Q: What is the target, and where is the site?

A: It is a DUF1214 domain-containing protein from Pseudomonadota, possibly just one domain. The site spans strands, loops and a helical stretch, mixing aromatic and charged side chains.

Q: Here is the target sequence: MTDDPATQYLMALADNNGNLLEAGKLYKLDVPAQMPVKQFWALTVYDRATNAFIYSDSNRTTLSSYDLDSMKKNADGSVTLYVGPKAPEGLASNWIPTEGRRPLPAMRLYGPTEALNNKTFKLPDFQLA

The starting antibody Fv is: VH: QVQLVQSGAEVKKPGSSVKVSCKASGYTFRSHMLHWVRQAPGQGLEWMGVINTRTGYTDYNQRFKGRVTITADESTSTAYMELSSLRSEDTAVYYCARDNRFLSGLDYWGQGTLVTVSS VL: DIVMTQTPLSLSVTPGQPASISCRSSRSVVDFDLGTLLHWYLQKPGQSPQLLIYKVSNRHIGVPDRFSGSGSGTDFTLKISRVEAEDVGVYYCSQSLEFPFTFGQGTKLEIK

In silico complex, binder last:
Amino acid sequence: MTDDPATQYLMALADNNGNLLEAGKLYKLDVPAQMPVKQFWALTVYDRATNAFIYSDSNRTTLSSYDLDSMKKNADGSVTLYVGPKAPEGLASNWIPTEGRRPLPAMRLYGPTEALNNKTFKLPDFQLA
Amino acid sequence: QVQLVQSGAEVKKPGSSVKVSCKASGYTFRSHMLHWVRQAPGQGLEWMGVINTRTGYTDYNQRFKGRVTITADESTSTAYMELSSLRSEDTAVYYCARDNRFLSGLDYWGQGTLVTVSS
Amino acid sequence: DIVMTQTPLSLSVTPGQPASISCRSSRSVVDFDLGTLLHWYLQKPGQSPQLLIYKVSNRHIGVPDRFSGSGSGTDFTLKISRVEAEDVGVYYCSQSLEFPFTFGQGTKLEIK
């Protein structure tokens, strides 16, 4: 009956200029204040070579809407998330470490709303920070 | 500690409506979704619906055919479930329950509210 | 909807003996990142349900280690290694992969 998945994954291979995401670079993603989820969103960063988690001293592989109250927020209520080998100064709360690996980020959307299902919502692309 | 305290028992006539409250304390209200689950006498558990307390989004079990409305008031840390067009089959204990985040179950439950629908 | 089926529906156990309850889902309850979204609740007489085990095998805070869960795919088991009088009640399995969340019929555990 329901053909709409309970969860959707938005994978990123390239940045906003069409360049493949590279090891050692710092990328940012602007996450809008209103995401098309009934439940939650979660950004997870895998190792592109293995599709496995990247382990680090912090063990942070994921940042989610559950972390919003501990993140630095932009004035419009959006958050900027960072993916790279080092956190930007003062932004460790918004950062997922890559440990020098080539990242494969996935934005996971639990309980997608109609805006996602009919493709009227588009998540911004990753950008070099 | 986490507490979910519900309003008291109600006796209702068929065709009327009931609104049950669930006051949350001991945690940040908007950081967990709240669910409603009912249990008819001697029966199992039936999921009714959920509210995302951060965003206001709701989802409902289609078994209730639009008779359920779930709302929340962050200023009072209180969720409400309203069931309309009551029938005798709606006689049950109604629970609110806190989402354990990341789809990890319902970790704290209210004490339950008995709603009796009698003709 | 995902149908959850429990067996047995009733269980009478001598104190100190083990107990085992099975739960089968009509479809897989696995999420790629979150794992297997199968949970167990205990409803003691006159009380609200309480979370016992989440995601197959993780004990909720305060749950004694005599409770354990196992399983994969669509077949799951809750075990109590040595049943105590305080374990009396109705046990429910449940899935949280998709709405509506669904529960098994319940297994009533009694002491004989």

How should I read the results?

A: All structures and binding effects here come from computation, not measurement. H: and L: mark the antibody's heavy and light chains, each numbered sequentially, and unprefixed residues are the target's. Each step is compared with the incumbent, the best design so far.

Q: The first step pairs H:R54→F with L:D31→Q. The arginine rests against L68, while the aspartate hydrogen-bonds to Y110 and lies against it. What happens?

A: Predicted affinity falls sharply, and no reliable binding arrangement emerges. Both mutations remove a charge, and glutamine may be too long for the bond to Y110, but their effects cannot be separated.

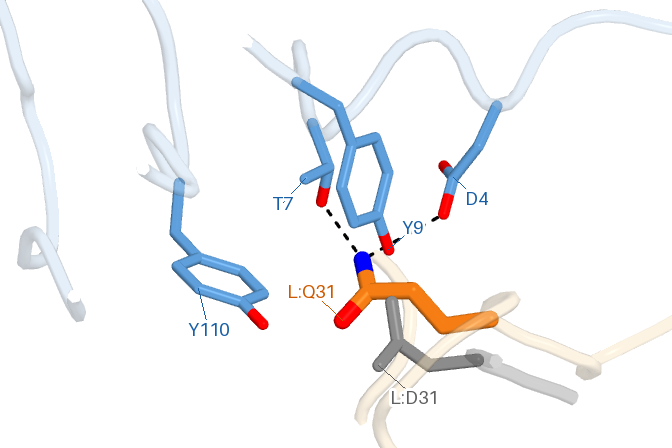
L:D31→Q is shown near Y9 and Y110, with the old side chain gray, the new one orange and target residues blue. Here and below, any dashes link polar atoms that lie close in one sampled model; only those that persist from model to model count as bonds in the text.

Q: What about H:R101→G with L:F32→I? The arginine lies against Y66 and hydrogen-bonds to its backbone; the phenylalanine contacts Y9.

A: The pair comes out behind in the prediction. Glycine only grazes Y66, isoleucine only grazes R108, and L:D33 stops packing against Y9. Thinner coverage of both tyrosines probably contributes.

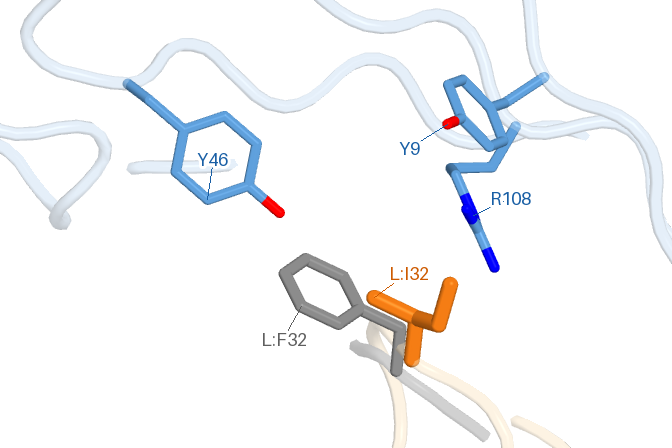
L:F32→I is shown with Y9, Y46 and R108.

Q: Next come H:Y57→H and L:F99→W. The tyrosine in CDR-H2 touches V37, K38 and T113, and the phenylalanine in CDR-L3 touches Q39.

A: This design is superior by the score and becomes the incumbent. Histidine keeps only K38, while tryptophan covers both K38 and Q39. Its broader ring may suit their long side chains, though neither mutation is tested alone.

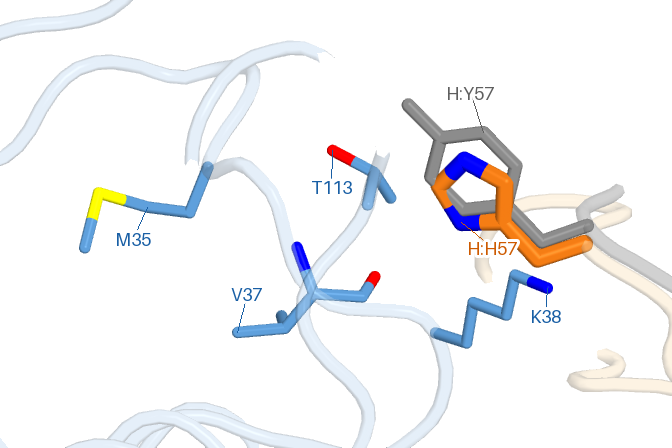
H:Y57→H is shown with V37, K38 and T113.

Q: And H:N52→P with L:E98→M? The asparagine hydrogen-bonds to the backbone of K38 and Q39; the glutamate just brushes A6.

A: The pair is far inferior by the score, with no trustworthy placement on the target. Proline cannot reproduce the amide's hydrogen bonds, a plausible cause.

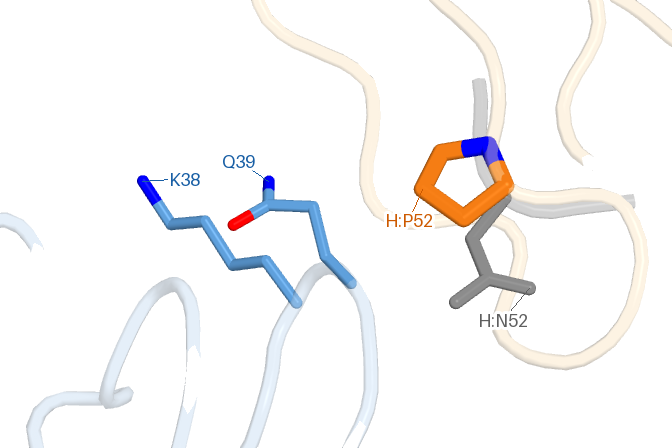
H:N52→P is shown beside K38 and Q39.

Q: H:F102, in CDR-H3, sits against F40, S64 and Y66. How does H:F102→L fare with L:E98→I, at the position skimming A6?

A: Predicted affinity falls. Leucine retains F40 and Y66 but loses S64, and isoleucine reaches D4. A flat ring may fit this aromatic patch better, or a hydrophobic group may be a poor neighbor for D4.

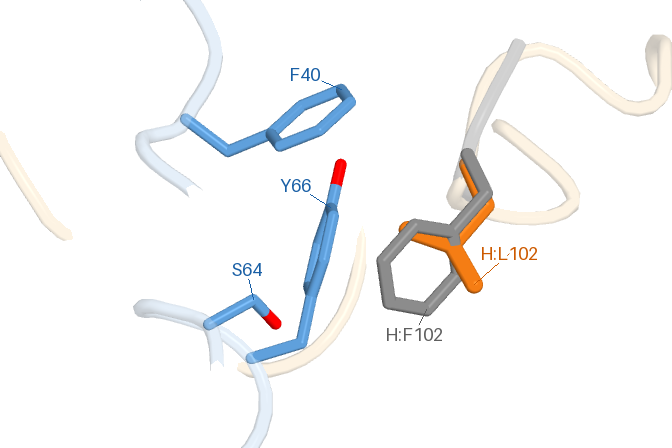
H:F102→L is shown with F40, S64 and Y66.

Q: Consider H:R54→K with L:D31→P. In the incumbent, the arginine grazes S65 and L68, and the aspartate hydrogen-bonds to Y9 and Y110.

A: That comes out far behind, without a dependable modelled complex. Lysine preserves the charge, so suspicion leans toward proline, which gives up those bonds and constrains CDR-L1.

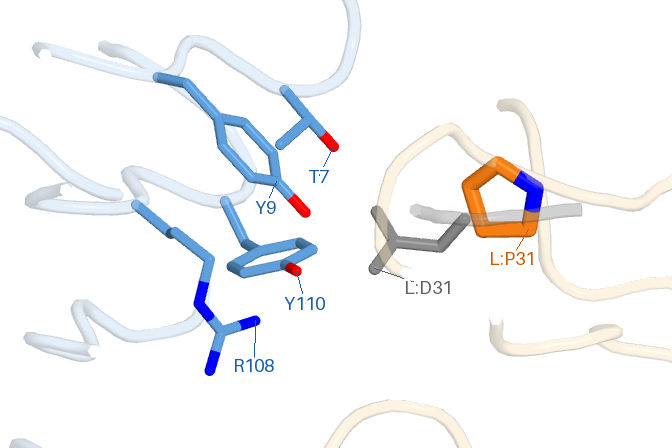
L:D31→P, overlaid on the earlier design's pose, is shown with Y9, R108 and Y110.

Q: What of H:N52→D and H:R101→P, replacing the amide bonded to the K38–Q39 backbone and the arginine against Y66?

A: Predicted affinity falls steeply, and the placement is uncertain. Aspartate has asparagine's shape but lacks its side-chain hydrogen-bond donor, while proline could distort CDR-H3.

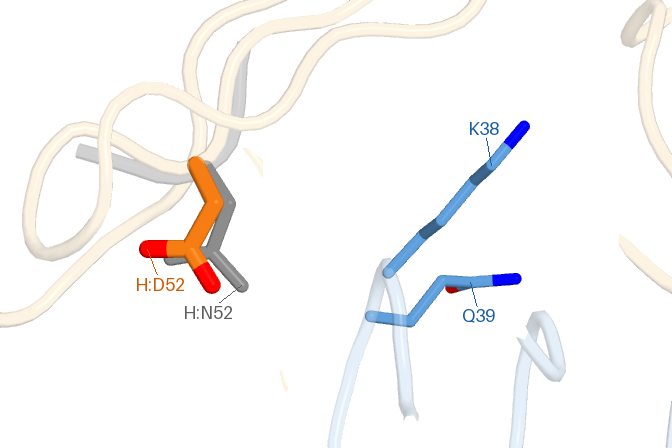
H:N52→D, overlaid on the earlier design's pose, is shown with K38 and Q39.

Q: H:N52→H alters the same backbone contact, alongside L:L34→I, where leucine leans on Y110. The result?

A: It is much inferior by the score, with no credible complex. Histidine can hydrogen-bond, but its ring may not fit the amide's place. Isoleucine's branching could also disturb the loop.

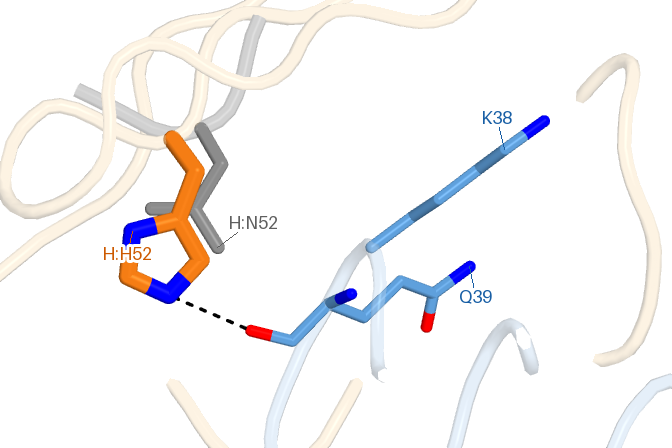
H:N52→H is shown next to K38 and Q39.

Q: Now take H:H57→V and L:W99→Y. Both current rings contact K38, and the tryptophan also covers Q39.

A: The variant comes out behind in the prediction. Valine still touches K38, while tyrosine lies against Q39 and hydrogen-bonds to it but loses K38. The H:F102 backbone also gains a bond to Y66. Broad coverage may matter more here than added hydrogen bonds.

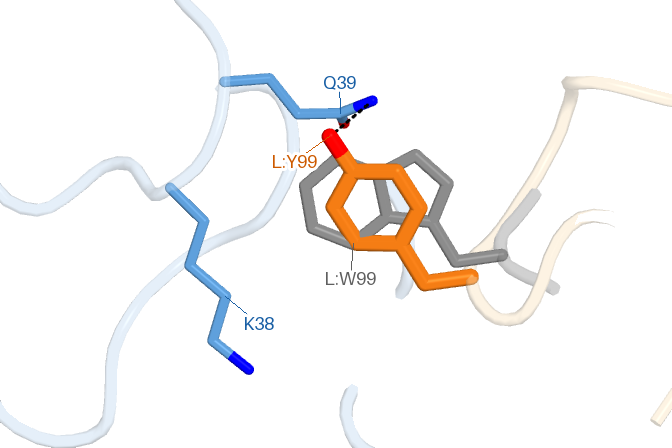
L:W99→Y is shown with K38 and Q39.

Q: H:R30 forms a salt bridge with D69, and H:D99 scarcely meets Y66. What follows from H:R30→Q with H:D99→E?

A: Predicted affinity falls heavily, and no convincing pose remains. Neutral glutamine cannot keep the salt bridge, though the longer glutamate might also unsettle CDR-H3.

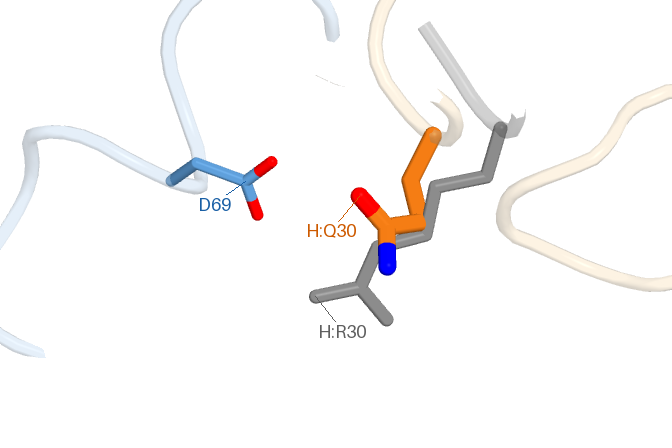
H:R30→Q is shown with D69.

Q: How about H:L103→F, L:D33→I and L:L97→F? H:L103 contacts Y110, and L:L97 brushes A6. The aspartate hydrogen-bonds to T44, Y46 and, through its backbone, Y9; it also touches F53 and forms a salt bridge with R108.

A: The combination comes out far behind, with no reliable pose. The larger rings may crowd the interface, or isoleucine may fit poorly; the cause is unresolved.

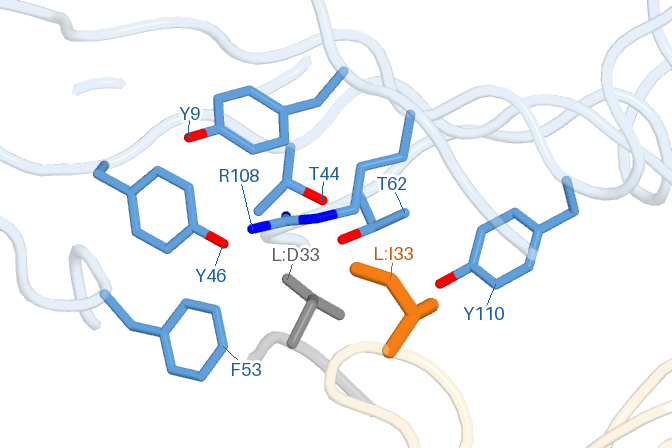
L:D33→I is shown among Y9, T44, Y46, F53 and R108.

Q: Within CDR-H3, what do H:R101→P and H:L103→M do to the positions contacting Y66 and Y110, respectively?

A: Predicted affinity falls a long way, and the binding geometry is unsettled. Proline at H:101 has now featured in two large losses, suggesting loop strain, though methionine may contribute.

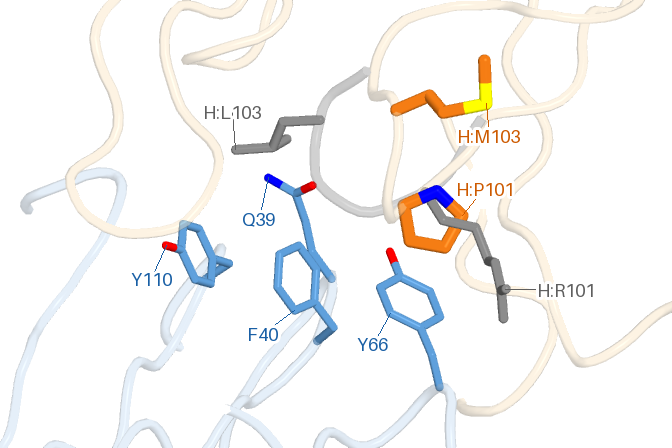
H:L103→M and H:R101→P, overlaid on the earlier design's pose, are shown with F40, Y66 and Y110.

Q: And H:N52→R with H:T58→I? The asparagine bonds to the K38–Q39 backbone, and the threonine barely reaches K38.

A: This is far inferior by the score and yields no dependable arrangement. Arginine offers donors but is probably too long, and it brings positive charge near K38.

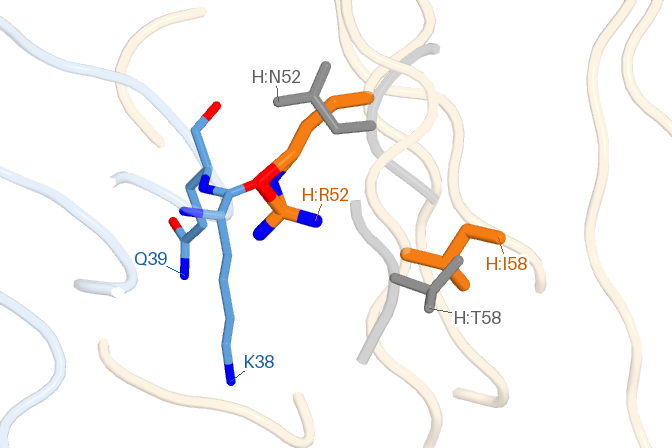
H:N52→R and H:T58→I are shown with K38 and Q39.

Q: Take H:T58→W, H:L103→E and L:D33→F. The old residues respectively graze K38, contact Y110, and hold the polar network around Y9, T44, Y46 and R108.

A: Predicted affinity falls sharply. Neither tryptophan nor glutamate keeps a consistent target contact. Phenylalanine lies against Y9, Y46 and R108 without the polar bonds, and L:F32 loses Y46. Putting a charge where leucine met an aromatic ring is plausibly costly.

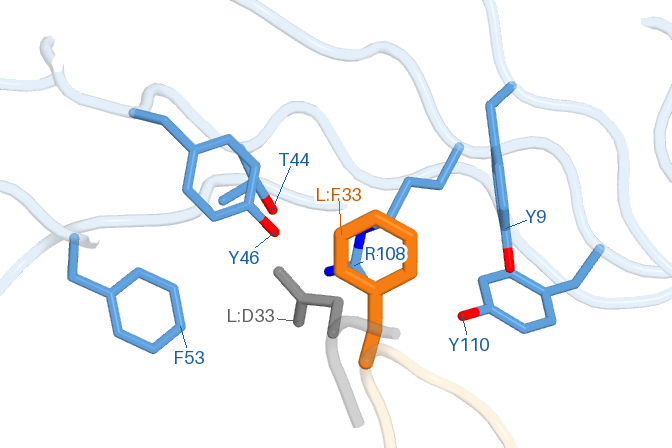
L:D33→F is shown with Y9, Y46, F53 and R108.

Q: What about L:F32→Y, L:D33→L and L:L34→Y, all in CDR-L1? The phenylalanine touches Y9 and Y46, the aspartate holds that network and touches F53, and the leucine meets Y110.

A: The trio comes out ahead in the prediction and becomes the incumbent. L:Y32 has no lasting contact, L:L33 rests against F53 and R108, and L:Y34 spans F40 and Y110. H:L103 gains F40, while H:F102 loses F40 and S64. Nonpolar packing apparently compensates for the lost polar network, but no single mutation can take the credit.

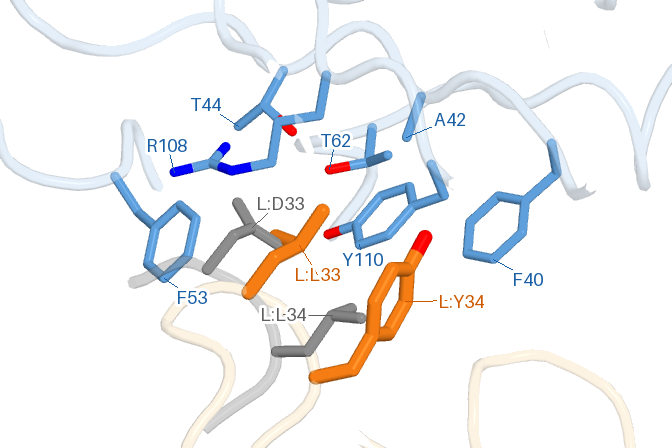
L:D33→L and L:L34→Y are shown with F40, F53, R108 and Y110.

Q: What happens with H:N52→E and H:T58→D, at the backbone-bonded amide and the threonine grazing K38?

A: The pair is far inferior by the score, with no credible placement. Although acids might attract K38, glutamate probably cannot match asparagine's short reach and hydrogen bonding.

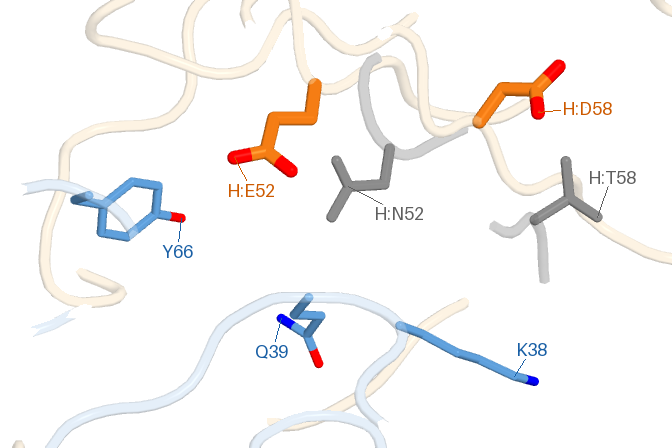
H:N52→E and H:T58→D are shown with K38, Q39 and Y66.

Q: Which design is best overall?

A: The one carrying H:Y57→H, L:F99→W, L:F32→Y, L:D33→L and L:L34→Y. It is far superior to the start by the score, though its predicted interface is only moderately certain.

Its sequence is: VH: QVQLVQSGAEVKKPGSSVKVSCKASGYTFRSHMLHWVRQAPGQGLEWMGVINTRTGHTDYNQRFKGRVTITADESTSTAYMELSSLRSEDTAVYYCARDNRFLSGLDYWGQGTLVTVSS VL: DIVMTQTPLSLSVTPGQPASISCRSSRSVVDYLYGTLLHWYLQKPGQSPQLLIYKVSNRHIGVPDRFSGSGSGTDFTLKISRVEAEDVGVYYCSQSLEWPFTFGQGTKLEIK

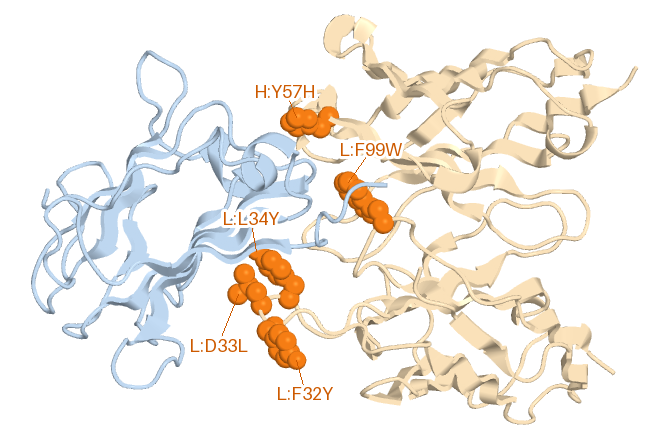
The final complex shows the target in pale blue, the binder in pale orange and side chains that differ from the start as orange spheres.

Q: What does this target want from a binder?

A: Around K38 and Q39, the predictions favor asparagine at H:52 for backbone bonds and a broad ring at L:99, supported by H:M33, H:H57 and a salt bridge from H:D59. Arginines at H:30 and H:54 pair with D69, and H:R101 and H:F102 cover Y66.

Over F40 and Y110, they favor leucine at H:103 and tyrosine at L:34, with L:D31 hydrogen-bonding to Y110. Against F53 and R108, leucine at L:33 serves in the remodelled loop, so a salt bridge there appears dispensable.

They disfavor replacing H:N52 or H:L103, removing the charge at H:30, and placing proline at H:101 or L:31. Because every step combines mutations, these preferences remain inferences.